Student: The target is General transcription factor II-I repeat domain-containing protein 1, with this sequence: GSSGSSGLREQVQDLFNKKYGEALGIKYPVQVPYKRIKSNPGSVIIEGLPPGIPFRKPCTFGSQNLERILAVADKIKFTVTRPFQGLIPKPDESGPSSG

The starting binder is an antibody Fv: VH: EVQLVESGGGLVQPGGSLRLSCAASGYNIRKHFMNWVRQAPGKGLEWVGRIHASNKLIQYSGKFKGRFTISADTSKNTAYLQMNSLRAEDTAVYYCAREMTASKDDDEVWGQGTLVTVSS VL: DIQMTQSPSSLSASVGDRVTITCRSSQSLRLSYGYVLLEWYQQKPGKAPKLLIYKADTLQSGVPSRFSGSGSGTDFTLTISSLQPEDFATYYCFQDLRLPPTFGQGTKVEIK

A model of the two together, with the target as the first chain:
Amino acid sequence: GSSGSSGLREQVQDLFNKKYGEALGIKYPVQVPYKRIKSNPGSVIIEGLPPGIPFRKPCTFGSQNLERILAVADKIKFTVTRPFQGLIPKPDESGPSSG
Amino acid sequence: EVQLVESGGGLVQPGGSLRLSCAASGYNIRKHFMNWVRQAPGKGLEWVGRIHASNKLIQYSGKFKGRFTISADTSKNTAYLQMNSLRAEDTAVYYCAREMTASKDDDEVWGQGTLVTVSS
Amino acid sequence: DIQMTQSPSSLSASVGDRVTITCRSSQSLRLSYGYVLLEWYQQKPGKAPKLLIYKADTLQSGVPSRFSGSGSGTDFTLTISSLQPEDFATYYCFQDLRLPPTFGQGTKVEIK
Repeated sequence: GSSGSSGLREQVQDLFNKKYGEALGIKYPVQVPYKRIKSNPGSVIIEGLPPGIPFRKPCTFGSQNLERILAVADKIKFTVTRPFQGLIPKPDESGPSSG
Repeated sequence: EVQLVESGGGLVQPGGSLRLSCAASGYNIRKHFMNWVRQAPGKGLEWVGRIHASNKLIQYSGKFKGRFTISADTSKNTAYLQMNSLRAEDTAVYYCAREMTASKDDDEVWGQGTLVTVSS
Repeated sequence: DIQMTQSPSSLSASVGDRVTITCRSSQSLRLSYGYVLLEWYQQKPGKAPKLLIYKADTLQSGVPSRFSGSGSGTDFTLTISSLQPEDFATYYCFQDLRLPPTFGQGTKVEIK
């Protein structure tokens, strides 16, 4: 069912955000800026993904690829060669405040 | 071994200026937030601000913005707190602290503190 | 700014007692990502603060297991299950979810 794939997507999303935050040298996960990385090749280097799996938003993968990514979580490494300005949210600025 | 050593504290008259240094060893300061935290005698802890040099991010408590400026010189592995227009209420021990990251090897580290006394 | 209010402001207890310190934030510290950036610090006289607990409930490496943290939202607790003589100190909670990060006013624990 969709709940299995949805849970796996969330886990991989959390994993990537954690690895990105680590690469930026901060104490919390940071949302990966997929569009900016795509537009700036080499700005963030991702290593340790399973063979044949490109770096993409987790929502674009099926459950089999999501499971393969999670199986090698400890091998995945992000390296930030040139950080994007303005992408790390200030802790207080964006509480969910709609409504 | 990661170590932080603050220096530059001392006695200064109201309205004066002082620059504190936080010299780091055992890691590269550009890769972590460096926080400044102060503590007035007999009082609690108060966050002043922080800098992440590689991310080019500097954040301040609004209480000190405009009088205090945080910077870093990565070639000297040193962070700075420039304090201007000092007031008696700025009398405190000033600490620098390397913020932890999500990595297991990046524990939080504090310096010993340096005392700033603002008095006539 | 988020106010962090600790209770009690001070306490005296005997070695072996269970000690509970509470911290209340003026706003919820819950992020939309499920993260809580709430920390507990210990400070002994003349020394720099030492991190004990991060993410509200996670023990820092090297910190004795008699220390534990709990809570979410606005109410948080630091517990020392069996107070030891070396636990005489002032304890601070600290939020880093919203700028500016803020400390509680502190709780002084005195050993009888």

Where do they meet?

Tutor: Mainly along the target's loop from G25 to P29, the helix before it, and a later stretch including I88 and P91. Every structure and mutational effect here is computed, not measured. Numbering is sequential along each chain. Antibody residues are marked heavy or light, and unmarked ones are the target's. The starting design is our first baseline.

Student: What does heavy L57F + light L37Y + light L97I do?

Tutor: It is predicted to be deleterious. In the baseline, heavy L57 in CDR-H2 rests against I88, light L37 in CDR-L1 against Y28, and light L97 in CDR-L3 grazes P91. The mutant has no reliable pose. The aromatic rings may be too bulky, but no single mutation can be blamed.

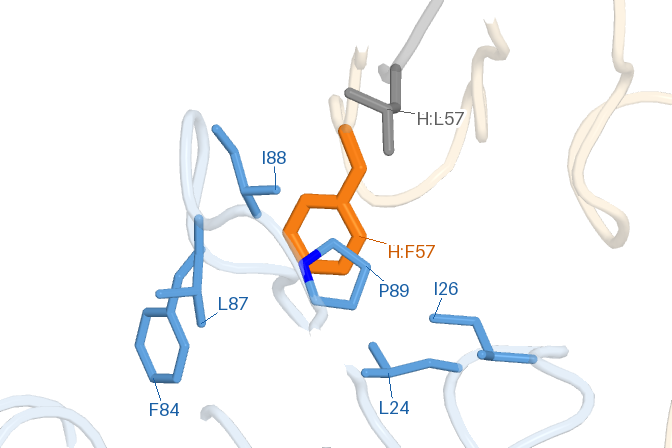
Heavy L57F near the target's I26, F84 and I88, with the old side chain gray, the new one orange and target residues blue. Here and below, any dashes link polar atoms that lie close in one sampled model; some don't hold up in repeat predictions, and the text doesn't count them.

Student: And heavy E99V, in CDR-H3?

Tutor: Predicted affinity falls. The glutamate lies against K27, and with valine the complex cannot be placed confidently. Losing a negative charge beside that lysine is a plausible cause.

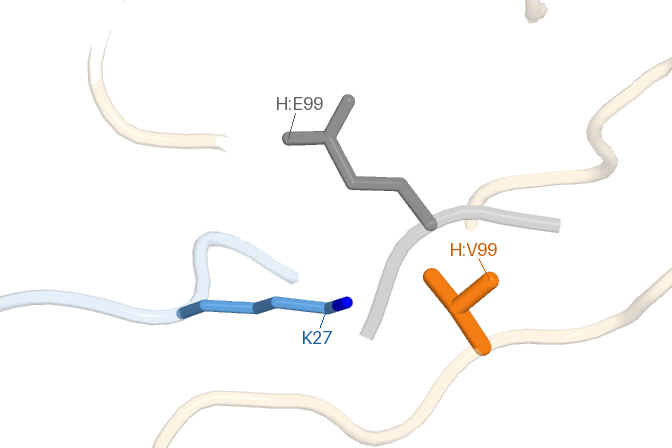
Heavy E99V and the target's K27.

Student: What about heavy H52F, in CDR-H2?

Tutor: This is predicted to be deleterious. Histidine hydrogen-bonds to the backbone of L24 and G25. Phenylalanine has no ring nitrogens to do that, which may explain why no dependable pose emerges.

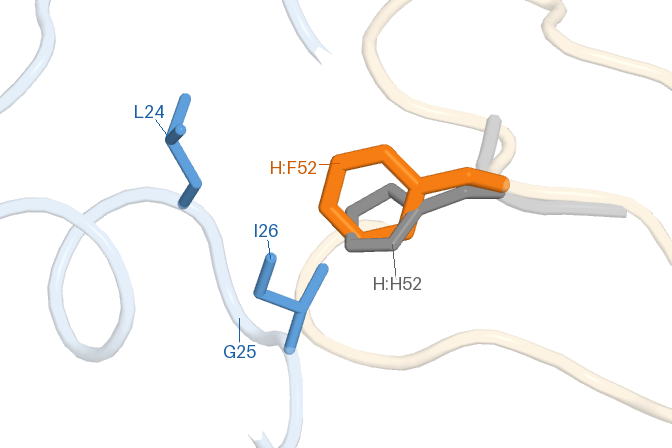
Heavy H52F overlaid on the baseline pose, with the target's L24, G25 and I26.

Student: How does light D96P fare, in CDR-L3?

Tutor: Predicted affinity drops. The aspartate sits against K27 and forms a salt bridge with it. Proline removes the charge and constrains the backbone, and the binding pose becomes uncertain.

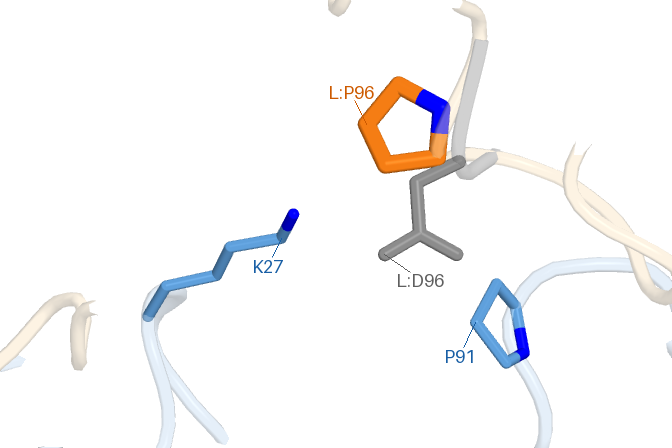
Light D96P overlaid on the baseline pose, with the target's K27 and P91.

Student: And heavy L57P + light D96K + light L97V?

Tutor: The combination is predicted to be deleterious, again without a trustworthy pose. It replaces the leucines at I88 and P91 and puts a positive charge where K27 had an acidic partner. Repulsion is plausible, though the three effects cannot be separated.

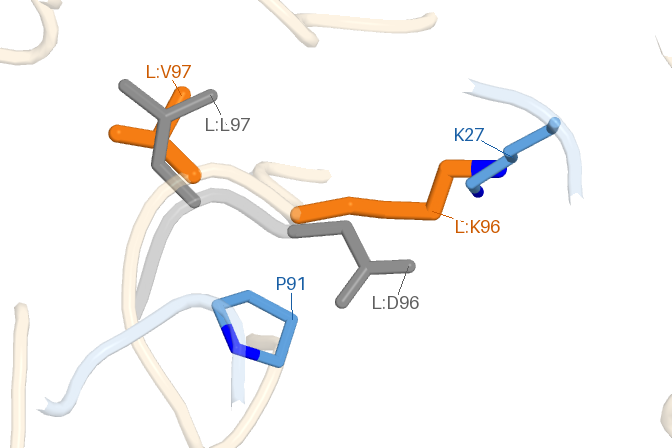
Light D96K + light L97V overlaid on the baseline pose, with the target's K27 and P91.

Student: What happens with light D96L?

Tutor: Predicted affinity falls, and the pose is unresolved. Leucine is roughly the shape of aspartate but cannot form the salt bridge. All three replacements here remove the negative charge, suggesting that K27 needs it.

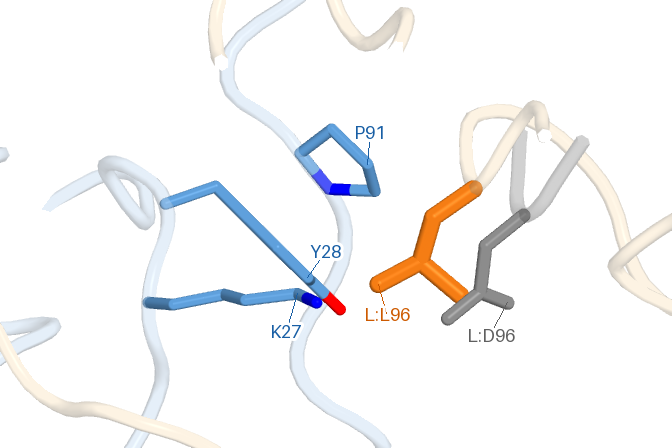
Light D96L with the target's K27, Y28 and P91.

Student: What about heavy N55L, in CDR-H2?

Tutor: Predicted affinity rises sharply. Asparagine hydrogen-bonds to the L24 backbone and touches I88, while leucine nestles against both I26 and I88. Elsewhere, light L31 reaches P91, heavy R50 comes near the like-charged K90, heavy H52 loses its bond to G25, and heavy L57 leaves I88. Covering two isoleucines with a nonpolar side chain apparently outweighs the lost hydrogen bonds. This mutant becomes the baseline.

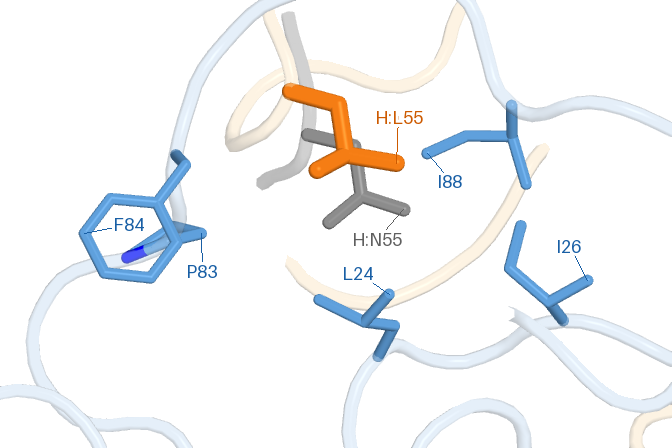
Heavy N55L among the target's L24, I26, P83 and I88.

Student: And heavy S54I + light Y33F + light L97N?

Tutor: Together they are predicted to be neutral. In CDR-H2, isoleucine presses on P83, which serine only brushes. In CDR-L1, phenylalanine skims D14 and N17, where tyrosine has no steady contact. Light N97 remains marginal at K90. Heavy L55 gains L24 while light L31 loses P91, so small changes may cancel. The baseline stays.

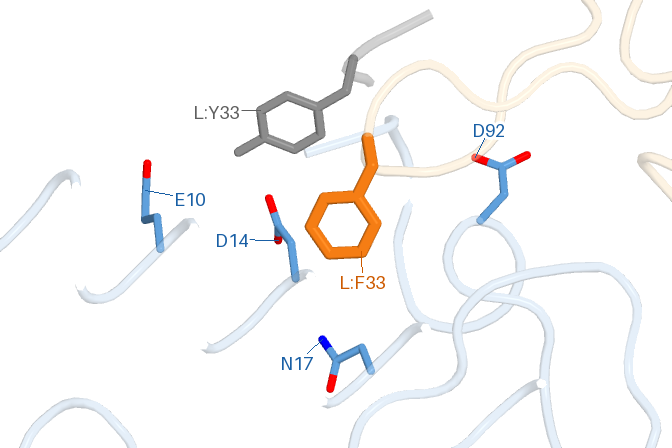
Light Y33F near the target's E10, D14 and N17.

Student: What does heavy S54D do?

Tutor: Predicted affinity is essentially unchanged, so it is not kept. Aspartate also makes fuller contact with P83 than serine does, but touching that proline alone seems to add little.

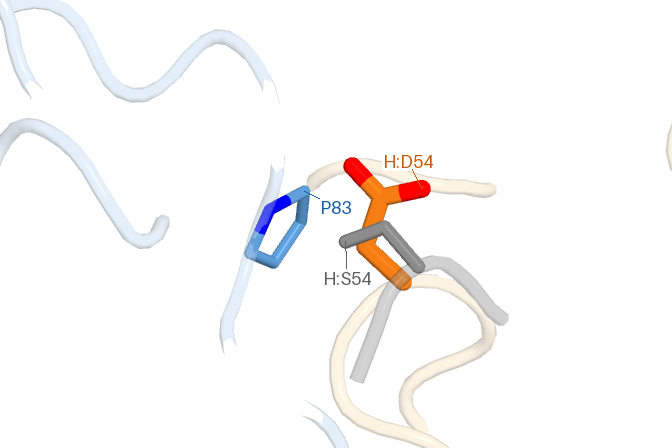
Heavy S54D beside the target's P83.

Student: How about heavy R50Q + light L31Y + light Y35L?

Tutor: That is predicted to be strongly deleterious. Heavy R50 in CDR-H2 sits near the like charges of K27 and K90, whereas glutamine makes no lasting contact. In CDR-L1, light Y31 trades P91 for Y28 and a hydrogen bond to the P29 backbone, while light L35 keeps P29 but loses Y28. The pose shifts, and light L37 leaves K90. Any relief from repulsion may be outweighed by disturbed packing, but the individual effects are unknown.

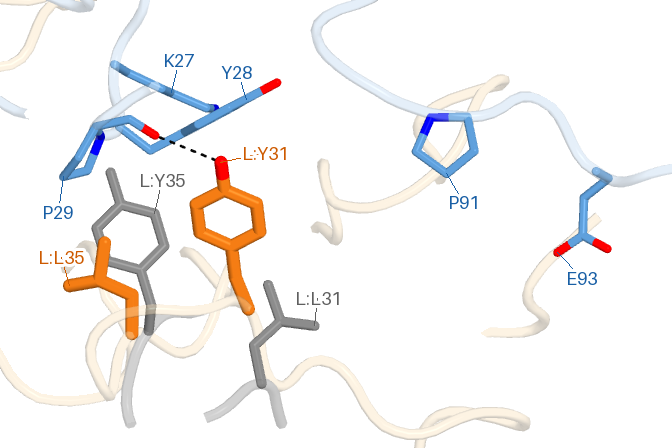
Light L31Y + light Y35L with the target's Y28, P29 and P91.

Student: And light Y33R?

Tutor: It is predicted to be neutral, and the baseline stands. Arginine forms salt bridges with E10 and D14 on the target's helix, where tyrosine has no stable partner. The charges match, and the contacts do not explain the lack of gain.

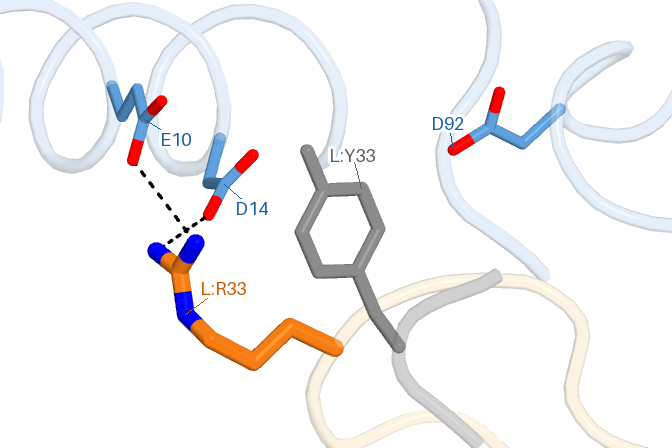
Light Y33R with the target's E10, D14 and D92.

Student: What about heavy S54W + heavy A102M + light R98K?

Tutor: Predicted affinity rises. Tryptophan extends serine's faint contact with P83 across L24, V80 and P83, a nonpolar patch suited to a broad ring. In CDR-H3, alanine touches E22 and makes a backbone hydrogen bond to I26. Methionine keeps both and adds K18, G21, K27, Y28 and P29. Light position 98, in CDR-L3, stays peripheral, brushing K90 instead of E93. The added packing is the likely source, though this mutant cannot apportion credit. All three enter the baseline.

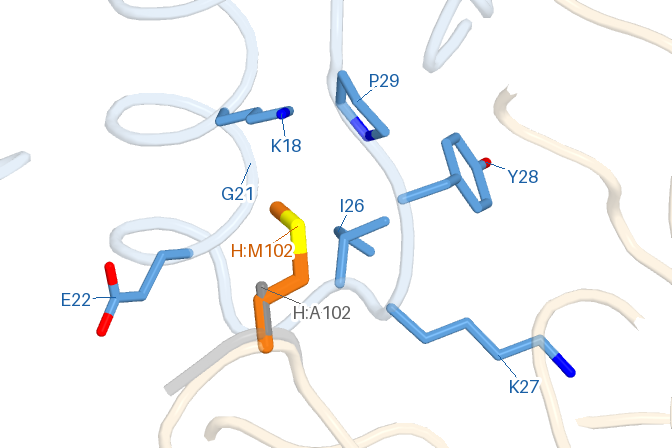
Heavy A102M with the target's K18, G21, E22 and I26 through P29.

Student: What does light Y33R do on this baseline?

Tutor: Here it is predicted to be beneficial, and it is carried forward. The tyrosine now hydrogen-bonds to E10 and lies against E10 and D14. Arginine instead makes a salt bridge with D14 and a backbone hydrogen bond with E93. Light L31 gains Y28, while heavy M102 loses its backbone bond to I26. Perhaps the loop now presents the charge better, since the same mutation was neutral before.

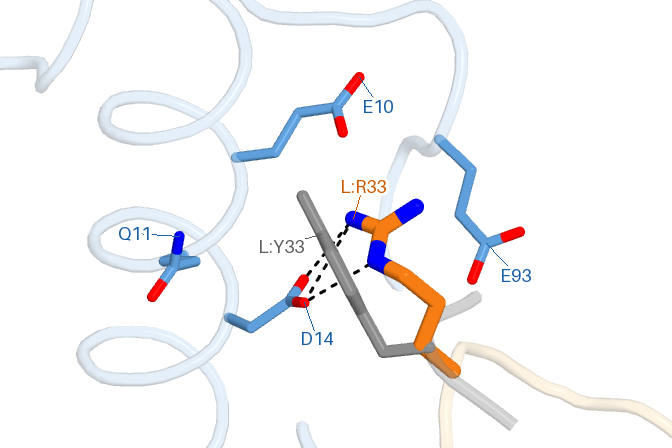
Light Y33R with the target's E10, D14 and E93.

Student: And heavy S103R, in CDR-H3?

Tutor: Predicted affinity holds steady, so serine stays. It already hydrogen-bonds to E22. Arginine lies along E22 and bonds to the backbone of E22 and A23, and light R33 gains a salt bridge with E10. These extra contacts bring no clear gain.

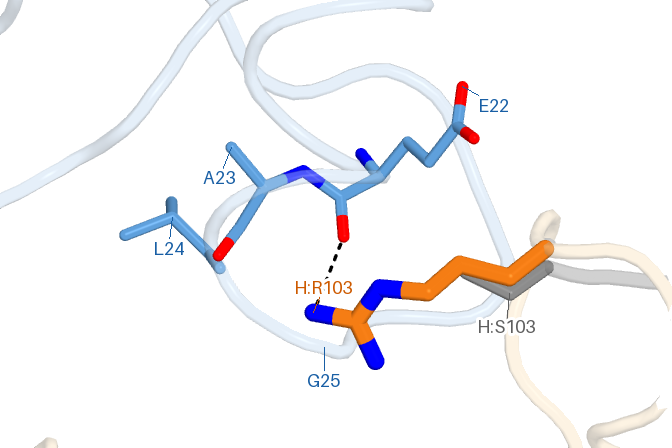
Heavy S103R near the target's E22 and A23.

Student: What happens with heavy W54G?

Tutor: It is predicted to be deleterious. Glycine gives up L24 and V80 and scarcely reaches P83. Heavy H52 regains its hydrogen bond to G25, and heavy M102 its bond to I26, but these apparently cannot replace the ring's packing.

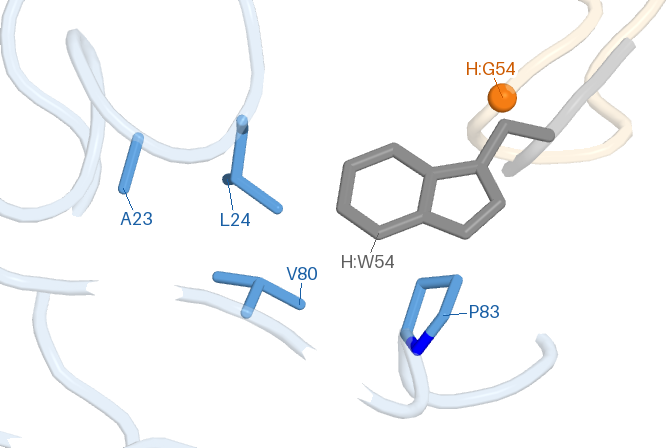
Heavy W54G with the target's L24, V80 and P83.

Student: And the reversion, heavy W54S?

Tutor: Predicted affinity falls. Serine only grazes P83, although the same two hydrogen bonds return and heavy T101 touches I26. This isolates the tryptophan and shows that it contributes to the baseline's predicted affinity.

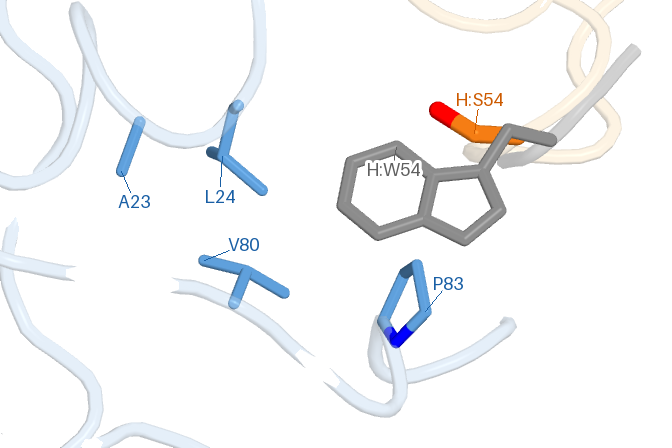
Heavy W54S with the target's L24, V80 and P83.

Student: How does heavy S103T fare?

Tutor: It is predicted to be neutral and is not adopted. Threonine keeps the hydrogen bond to E22 and adds some packing there, while heavy L55 picks up I88. Serine, threonine and arginine all bond to E22, which may be why they are interchangeable.

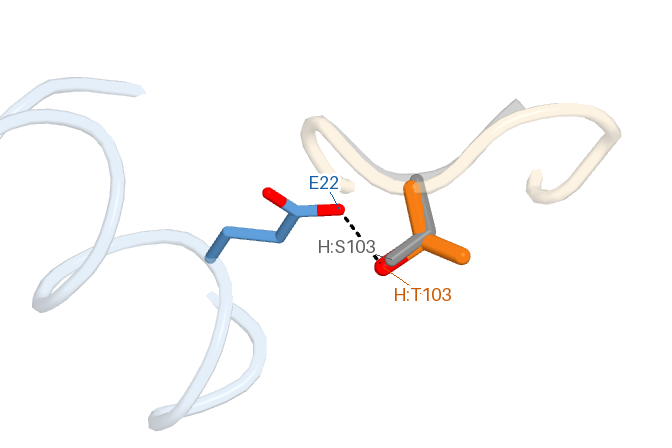
Heavy S103T beside the target's E22.

Student: And heavy W54I?

Tutor: Predicted affinity declines. Isoleucine holds P83 but misses L24 and V80. Heavy L55 loses P83, while heavy M102 recovers its bond to I26. Being nonpolar seems insufficient without the reach to span the patch.

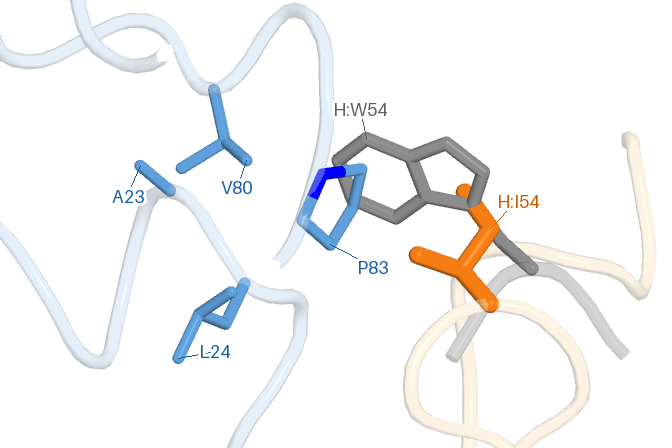
Heavy W54I with the target's L24, V80 and P83.

Student: Which design is best overall?

Tutor: The one carrying heavy S54W + heavy N55L + heavy A102M + light Y33R + light R98K. Its modelled interface is confident, and its predicted affinity is far above the start's. Its sequence is: VH: EVQLVESGGGLVQPGGSLRLSCAASGYNIRKHFMNWVRQAPGKGLEWVGRIHAWLKLIQYSGKFKGRFTISADTSKNTAYLQMNSLRAEDTAVYYCAREMTMSKDDDEVWGQGTLVTVSS VL: DIQMTQSPSSLSASVGDRVTITCRSSQSLRLSRGYVLLEWYQQKPGKAPKLLIYKADTLQSGVPSRFSGSGSGTDFTLTISSLQPEDFATYYCFQDLKLPPTFGQGTKVEIK

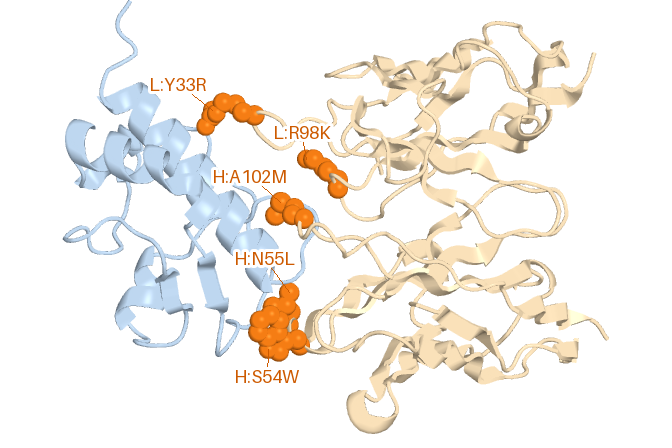
The final complex, with the target pale blue, the binder pale orange and side chains that differ from the start as orange spheres.

Student: So what does this target want from a binder?

Tutor: The predictions favor acidic partners around K27, at light D96, heavy E99 and probably light E39, whose salt bridge is untested. They also favor heavy H52 bonding to the L24 backbone. Beside it, they prefer nonpolar cover: leucine at heavy 55 against I26 and its neighbors, and tryptophan at heavy 54 across L24, V80 and P83. Heavy M102 packs broadly, though its own contribution is never isolated. Arginine at light 33 suits D14, depending on the background, and heavy 103 tolerates several hydrogen-bonding side chains.

The predictions argue against removing the acids near K27, putting phenylalanine at heavy 52, or shrinking heavy W54. Changing the light-chain residues against Y28 and P29 also calls for caution, though that evidence comes only from combined mutations.